The target was a glutaredoxin from Sedimenticola, a member of a family of small redox proteins. Its site was a short, largely hydrophobic helix and the loops beside it, and the binder was an antibody Fv.

The target sequence: MQIELFSSPGCGRCGETAALLEELVLDLDRADIHWRLVDVIEELDYAVALGVLATPAIAIGGRLVHTGAPGRRRLRELIEEAGDG

The starting antibody: VH: QVQLVQSGAEVKKPGASVKVSCKASGYTFDSFAISWVRQAPGQGIEWMGWIYPKYDAANYAQKVQGRVTMTTDRSTSTAYMDLRSLRSDDTAVYYCARNDLEIDSSGQLIYTMDVWGQGTTVTVSS VL: DVVMTQSPLSLPVTLGQPASISCRSSQSLVNSNGISLLNWFQQRPGQSPRRLIYKASTRASGVPDRFSGSGSGTDFTLKISRVEAEDVGFYYCMQTLQLPFTFGGGTKVEIK

Predicted starting complex, target first:
């Protein structure tokens, strides 16, 4: 499972979202979960391809699943829902 | 200079499919998403989705998901919209439009439709 | 989905007089930088839509300066300072804050 957090230099809530995602992934402790930070400016073509409209945004398995900064409970739900499919 | 030229009008029966083409010229085809919209007679404009040619990646409006496929041929700079299982309420003018993009300092991706094709009339009647 | 509502539906105008078209959204279209993600298009009879205004108030290249856009948040206005015969047709607002992109129902401008 690949989780991607889309960010940009001017994004006020991207830092808190990244910290939350790192903490949650560590708590889940699953060898099959990987995540990366995606700089929208450096990977603009990829962001457009996924339909990213604003940062932060979260994609799982190459599909955009959330726009904005989710809470911990919501982020866990998004990860669990992707594991089911 | 920048142009989108669409295929000609189509008359179809219910249950058939239609594939509308949109040939682009005067810009780097791979670098802009192409939206598809439609306008039924005497009605407003409905966005159907877009495709990003570089990744061959489409995003569909939920209302048409399952019946529409958007594709591109990068070698001919052409986008296609294939609508299946046609019904009489699919009768409309179909437009392709290039999505221009601007990014503001907050990371907002600001899309607009800056260049439009001439339209393709699709008539679905028994 | 964001609902876009235009008024009036029909706007008969006298040549040389001003015209004003309203667009309202069901939710705010302003981002954190104060930019409103609202576009205006013109559709002349028998033609495809043409972009007039984006970001609520920025005039597209080649659009005459008699066209202006204003407003922020949920209420937006397109103004034509002096209507010309070539301005006849339909005008649509469109939001791009979220997918799906949605259009207003249109306003028909016609000469009295």

The structures were all modeled, so read every effect on binding as a prediction, never a measurement. Numbering runs sequentially along each chain, without an antibody numbering scheme.

At the start, heavy-chain CDR-H2 lay against the target's helix, Leu44 to Leu50, while CDR-H3 reached from its Ile41 to its Leu53. Each step began from the best design so far, the parent.

We begin with asparagine in place of heavy-chain Tyr55, threonine in place of Ile103 and aspartate in place of Leu109. The tyrosine had rested on the target's Asp45, Tyr46 and Ala49, the isoleucine on its Ile41 and Leu44, and the leucine on its Val52 and Leu53. The result was a large predicted loss, and the variant could not be placed reliably. Putting polar groups on so much hydrophobic surface probably cost packing, though no one substitution could be blamed.

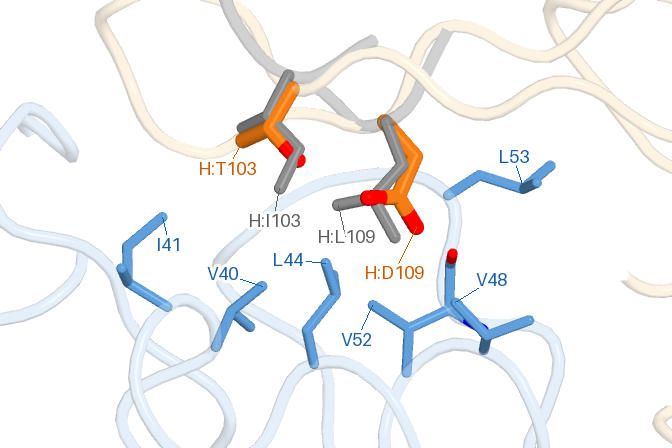
Heavy-chain Asp109 and Thr103 near the target's Ile41, Leu44, Val52 and Leu53, with the variant laid onto the parent's pose; old side chains are gray, new ones orange and target residues blue. Only one of the repeated predictions is pictured each time, with dashes for its possible hydrogen bonds; the discussion ignores those that don't recur across predictions.

Next came valine alone in place of heavy-chain Leu109, which both packed against the target's Leu53 and shared a backbone hydrogen bond with it. This was expected to hurt. No dependable pose emerged, but the shorter, beta-branched valine plausibly could not reach as far into the patch.

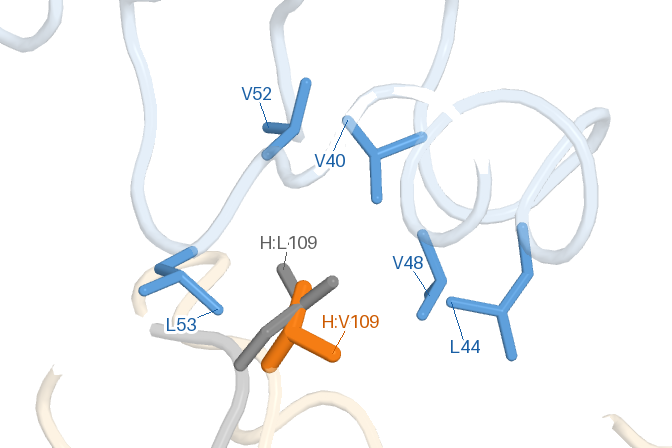
Valine in place of heavy-chain Leu109, beside the target's Val52 and Leu53.

Heavy-chain Tyr111, also in CDR-H3, leaned on the target's Leu53 as well. Aspartate in its place was predicted to impair binding. The pose was uncertain, though a charge would presumably make a poor cover for a leucine.

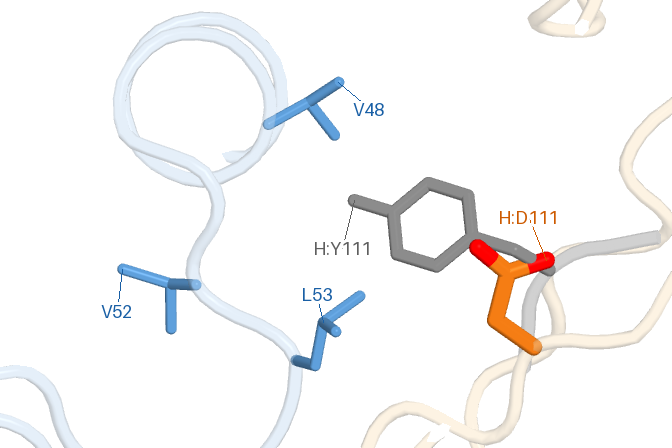
Aspartate in place of heavy-chain Tyr111, with the target's Val48, Val52 and Leu53.

The following step put phenylalanine in place of heavy-chain Tyr55, the CDR-H2 ring over the target's Asp45, Tyr46 and Ala49. It was expected to enhance affinity, and became the parent. The ring kept those partners, suggesting that the hydroxyl was dispensable. Meanwhile, heavy-chain Ser106 reached the target's Ser8 and Gly10, Gln108 moved its hydrogen bond from the target's Leu53 backbone to that of Thr55, and Leu109 lost its backbone bond. How a hydroxyl might cause such shifts was unclear.

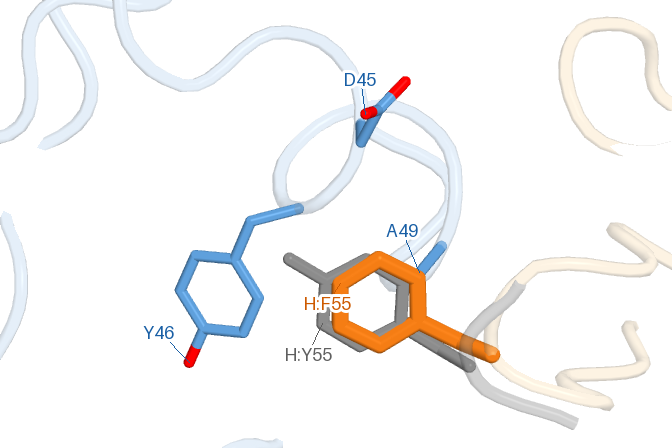
Phenylalanine in place of heavy-chain Tyr55, against the target's Asp45, Tyr46 and Ala49.

Nearby, heavy-chain Tyr52 hydrogen-bonded to the target's Asp45 and packed against that residue, Val48 and Ala49. Leucine in its place gave a predicted loss. It held on to Val48 alone, and a new contact between light-chain Phe101 and the target's Leu53 did not compensate. A flat ring with a polar edge seemed better suited to this partly charged spot.

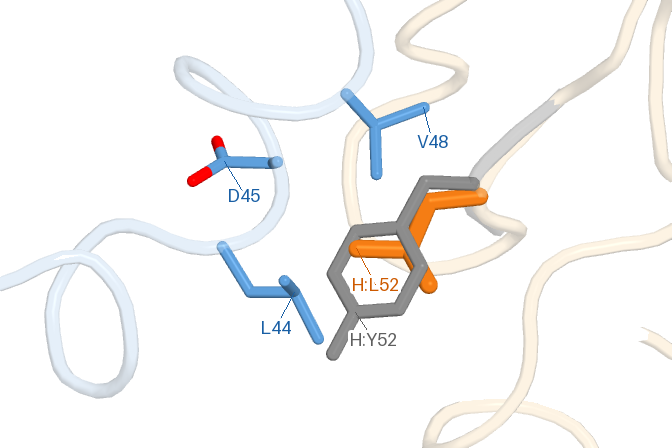
Leucine in place of heavy-chain Tyr52, near the target's Leu44, Asp45 and Val48, with the old binder laid onto the new pose.

Then came tyrosine in place of heavy-chain Gln108, which was hydrogen-bonded to the target's Thr55. The substitution was expected to reduce affinity sharply. The tyrosine only grazed the target's Cys11, although heavy-chain Leu109 picked up the target's Val40. A bulky, rigid ring probably fitted badly between these target loops.

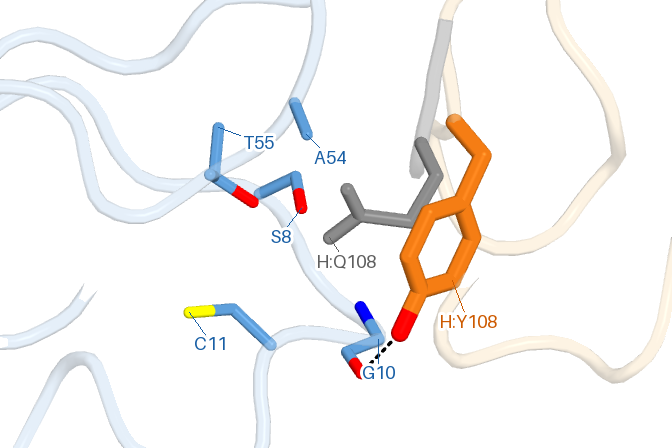
Tyrosine in place of heavy-chain Gln108, near the target's Ser8, Cys11 and Thr55.

Another step combined phenylalanine in place of heavy-chain Asn59 with asparagine in place of both Gly107 and Gln108. Asn59 had brushed the target's Ala49, Leu50 and Gly51, and Gly107 its Ser8, Val40 and Ile41, while Gln108 bonded to its Thr55. Together they were predicted to impair binding severely, leaving no trustworthy pose. The loop may have needed glycine's small size or flexibility, but the effects could not be separated.

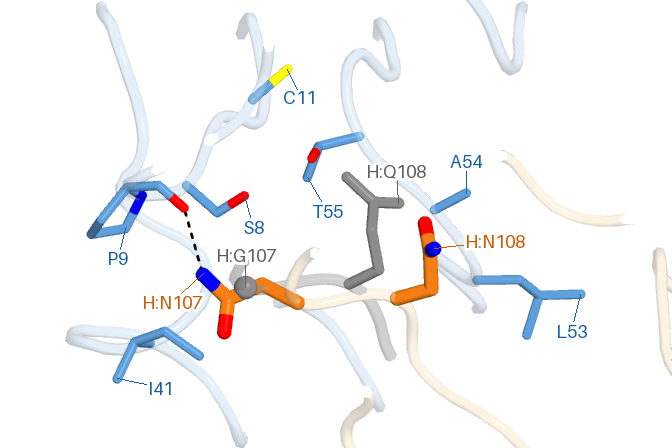
Asparagines in place of heavy-chain Gly107 and Gln108, near the target's Ser8, Ile41 and Thr55.

Glutamine in place of heavy-chain Ile103 was then paired with tryptophan in place of Tyr111. The isoleucine had packed on the target's Ile41, while the tyrosine covered its Leu53 and hydrogen-bonded to its Val52 backbone. The pair was expected to hurt. Tryptophan spread over the target's Leu44, Val48 and Leu53 but lacked the hydrogen bond, and glutamine scarcely reached its Pro9 and Ile41. Either loss might have outweighed the added packing.

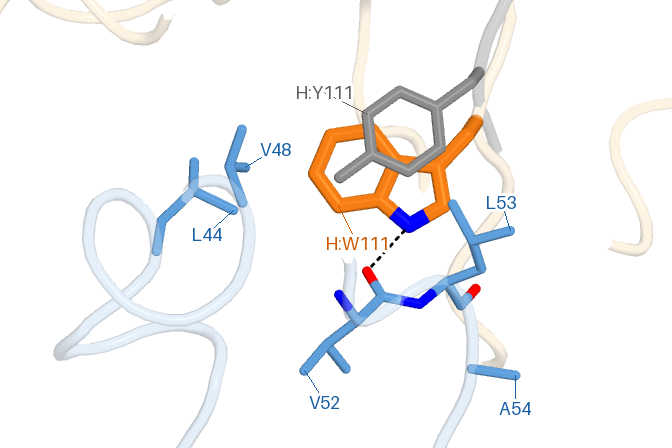
Tryptophan in place of heavy-chain Tyr111, with the target's Leu44, Val48, Val52 and Leu53.

At the rim came histidine in place of heavy-chain Phe32, a CDR-H1 residue with no stable target contact, and isoleucine in place of Asn59, which skimmed the target's Ala49 to Gly51. This was a predicted gain, and both were carried forward. Neither position changed its contacts, but heavy-chain Trp50 now packed on the target's Gly51, and light-chain Phe101 on its Leu53. The benefit may have been indirect, and neither substitution could be credited alone.

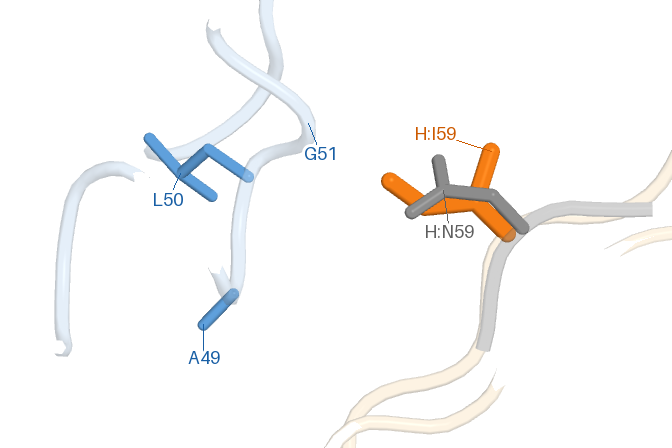
Isoleucine in place of heavy-chain Asn59, beside the target's Ala49, Leu50 and Gly51.

In CDR-L3, light-chain Leu99 touched the target's Leu53. Phenylalanine in its place was predicted to improve binding and joined the parent. The ring covered the target's Gly51 too, and since glycine leaves the backbone exposed, a flat face probably lay well there. That apparently outweighed the contacts lost between heavy-chain Trp50, Phe55 and Ser106 and the target's Gly51, Tyr46 and Gly10, respectively.

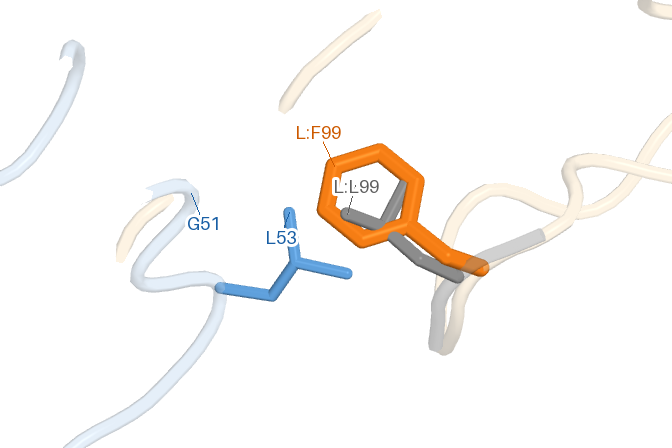
Phenylalanine in place of light-chain Leu99, with the target's Gly51 and Leu53.

A step across both chains put leucine in place of heavy-chain Gln108, aspartate in place of light-chain Phe99 and glycine in place of light-chain Phe101. The glutamine had bonded to the target's Thr55, and both rings had packed on its Leu53. The predicted loss was large, with no reliable pose. Stripping the aromatic cover from that leucine and adding a charge was a plausible cause, though untested on its own.

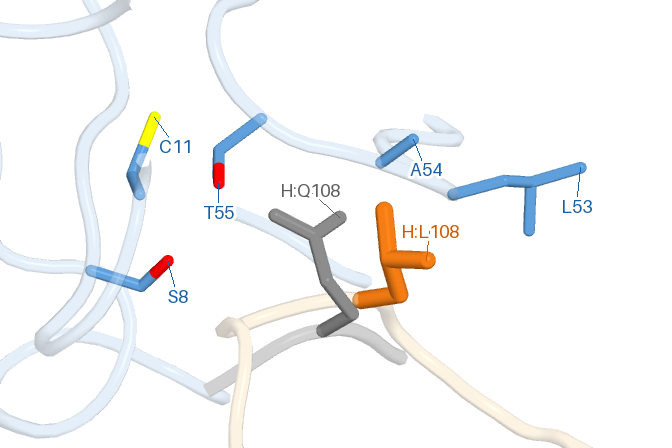
Leucine in place of heavy-chain Gln108, near the target's Cys11, Ala54 and Thr55.

Next were histidine in place of heavy-chain Tyr52, valine in place of Leu101 and asparagine in place of Gln108. The old residues had, respectively, bonded to the target's Asp45 while covering the helix, packed on its Leu44, and bonded to its Thr55. The combination was expected to help, and all three entered the parent.

Histidine kept the packing on the target's Asp45, Val48 and Ala49 without the hydrogen bond, valine touched its Leu44 and Val48, and asparagine merely brushed its Leu53 and Ala54. Heavy-chain Trp50, Phe55 and Ile103 gained packing on the target's Val48, Tyr46 and Val40, while hydrogen bonds to its Ser8 and the light-chain Phe101 contact disappeared. Smaller side chains perhaps let the antibody settle closer on the helix, and the old hydrogen bonds at positions 52 and 108 appeared dispensable.

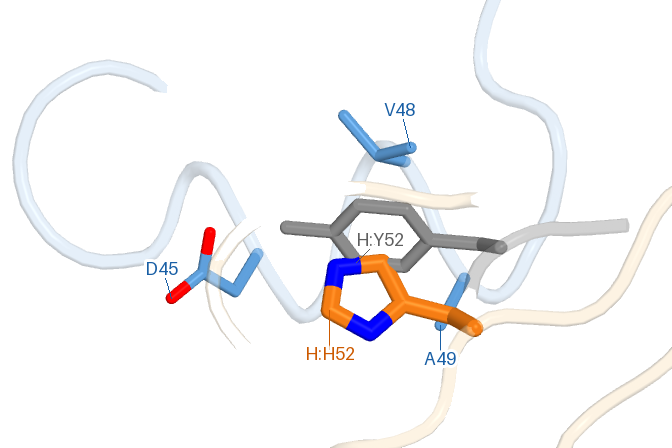
Histidine in place of heavy-chain Tyr52, against the target's Asp45, Val48 and Ala49.

Within CDR-H3 came phenylalanine in place of both heavy-chain Ile103 and Tyr111, with aspartate in place of Gly107. Ile103 had packed on the target's Val40, Ile41 and Leu44, Gly107 had bonded through its backbone to Thr55, and Tyr111 had covered the target's Val48 and Leu53 while bonding to its Val52 backbone. This set was expected to reduce affinity. Phe103 traded the target's Leu44 for Ser8, Asp107 packed against its Cys11 and Thr55 while keeping a backbone bond, and Phe111 retained the packing but lost the hydrogen bond. Heavy-chain Leu109 also slipped from the target's Val52 to Leu44. The missing hydroxyl, the new charge or the altered fit could each have contributed.

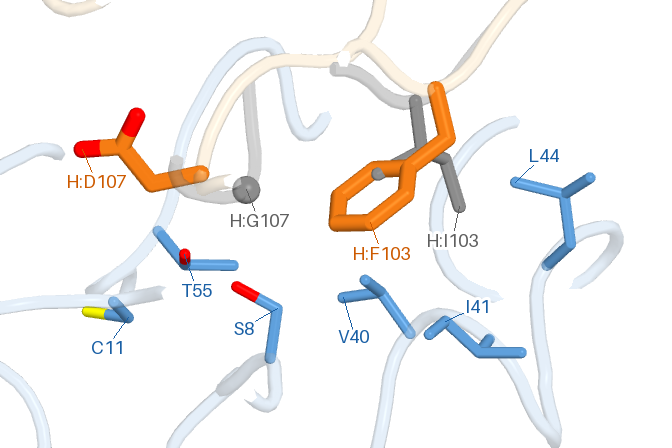
Aspartate in place of heavy-chain Gly107 and phenylalanine in place of Ile103, near the target's Cys11, Val40, Ile41 and Thr55.

Light-chain Phe99 lay over the target's Gly51 and Leu53. With tryptophan in its place, predicted binding was essentially unchanged, and the parent stayed. The larger ring kept both contacts and hydrogen-bonded to the Gly51 backbone, a bond that may only have replaced one to water.

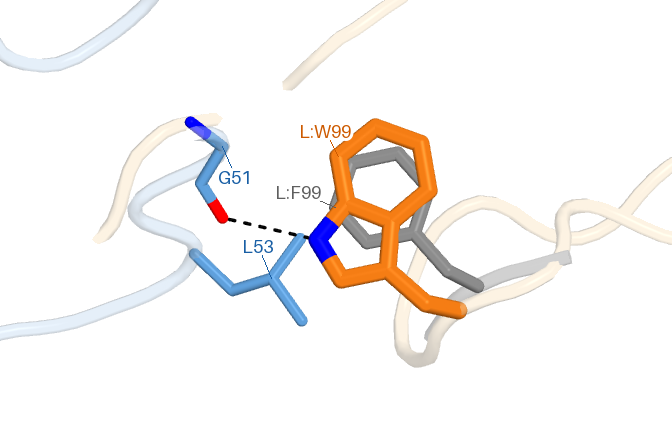
Tryptophan in place of light-chain Phe99, with the target's Gly51 and Leu53.

Methionine was tried in place of heavy-chain Leu109, which packed on the target's Val52 and Leu53 and again had its backbone bond to the latter. It was expected neither to help nor to hurt, and was not kept. All those contacts survived, and heavy-chain Tyr111 added packing on the target's Val52. Methionine probably supplied the reach that valine had lacked.

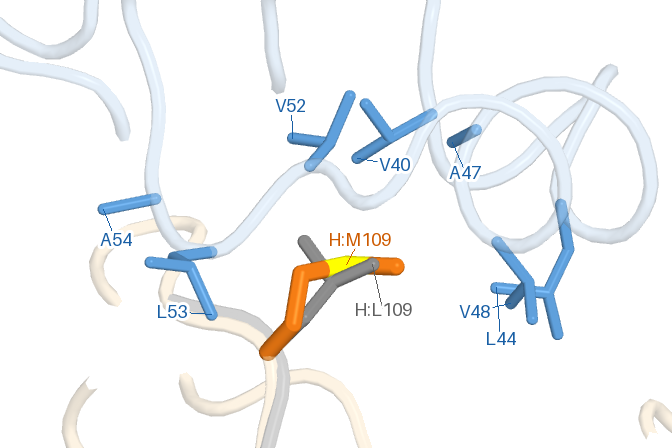
Methionine in place of heavy-chain Leu109, among the target's Leu44, Val48, Val52 and Leu53.

Heavy-chain Ser106 lightly touched the target's Ser8, Gly10, Cys11 and Thr55. Leucine in its place left expected affinity about level, so the serine remained. The leucine made the same glancing contacts, suggesting that this side chain had little to grip.

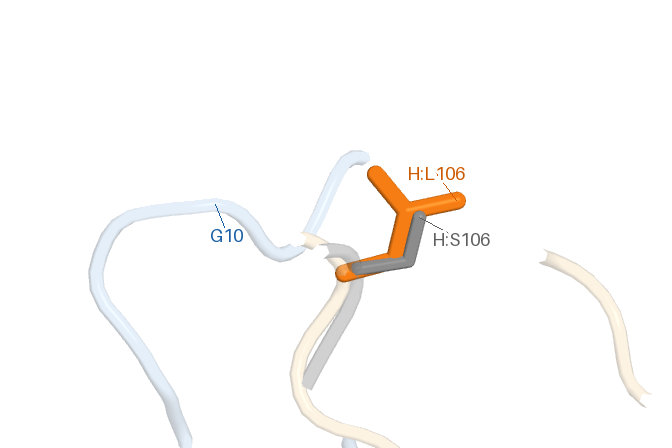
Leucine in place of heavy-chain Ser106, near the target's Gly10.

The best design overall therefore carried heavy-chain His32, His52, Phe55, Ile59, Val101 and Asn108, with light-chain Phe99. It was a large predicted gain over the start, with a confidently modeled interface.

Its sequence: VH: QVQLVQSGAEVKKPGASVKVSCKASGYTFDSHAISWVRQAPGQGIEWMGWIHPKFDAAIYAQKVQGRVTMTTDRSTSTAYMDLRSLRSDDTAVYYCARNDVEIDSSGNLIYTMDVWGQGTTVTVSS VL: DVVMTQSPLSLPVTLGQPASISCRSSQSLVNSNGISLLNWFQQRPGQSPRRLIYKASTRASGVPDRFSGSGSGTDFTLKISRVEAEDVGFYYCMQTLQFPFTFGGGTKVEIK

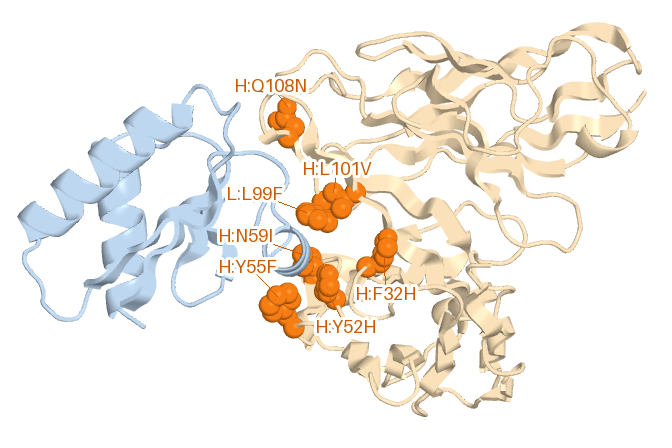
The whole final complex, with the target pale blue, the binder pale orange and the side chains that differ from the start as orange spheres.

So what did this target want? The predictions favored hydrophobic cover from its Val40 to its Leu53. On the helix, that meant rings at heavy-chain positions 50, 52 and 55, with Lys54 forming a salt bridge to the target's Asp45. In CDR-H3, it meant aliphatic residues at 101 and 103, leucine or methionine at 109, and tyrosine at 111. Light-chain position 99 favored phenylalanine or tryptophan over the target's Gly51 and Leu53.

The modeled hydrogen bonds that remained ran mostly to the target's backbone, from heavy-chain Gly107, Leu109 and Tyr111 to its Thr55, Leu53 and Val52. The predictions argued against charge on the hydrophobic patch, leucine at heavy-chain 52, valine at 109 and a bulky ring at 108. Replacing heavy-chain Ile103 or Gly107 also looked risky, though the evidence came only from combined substitutions.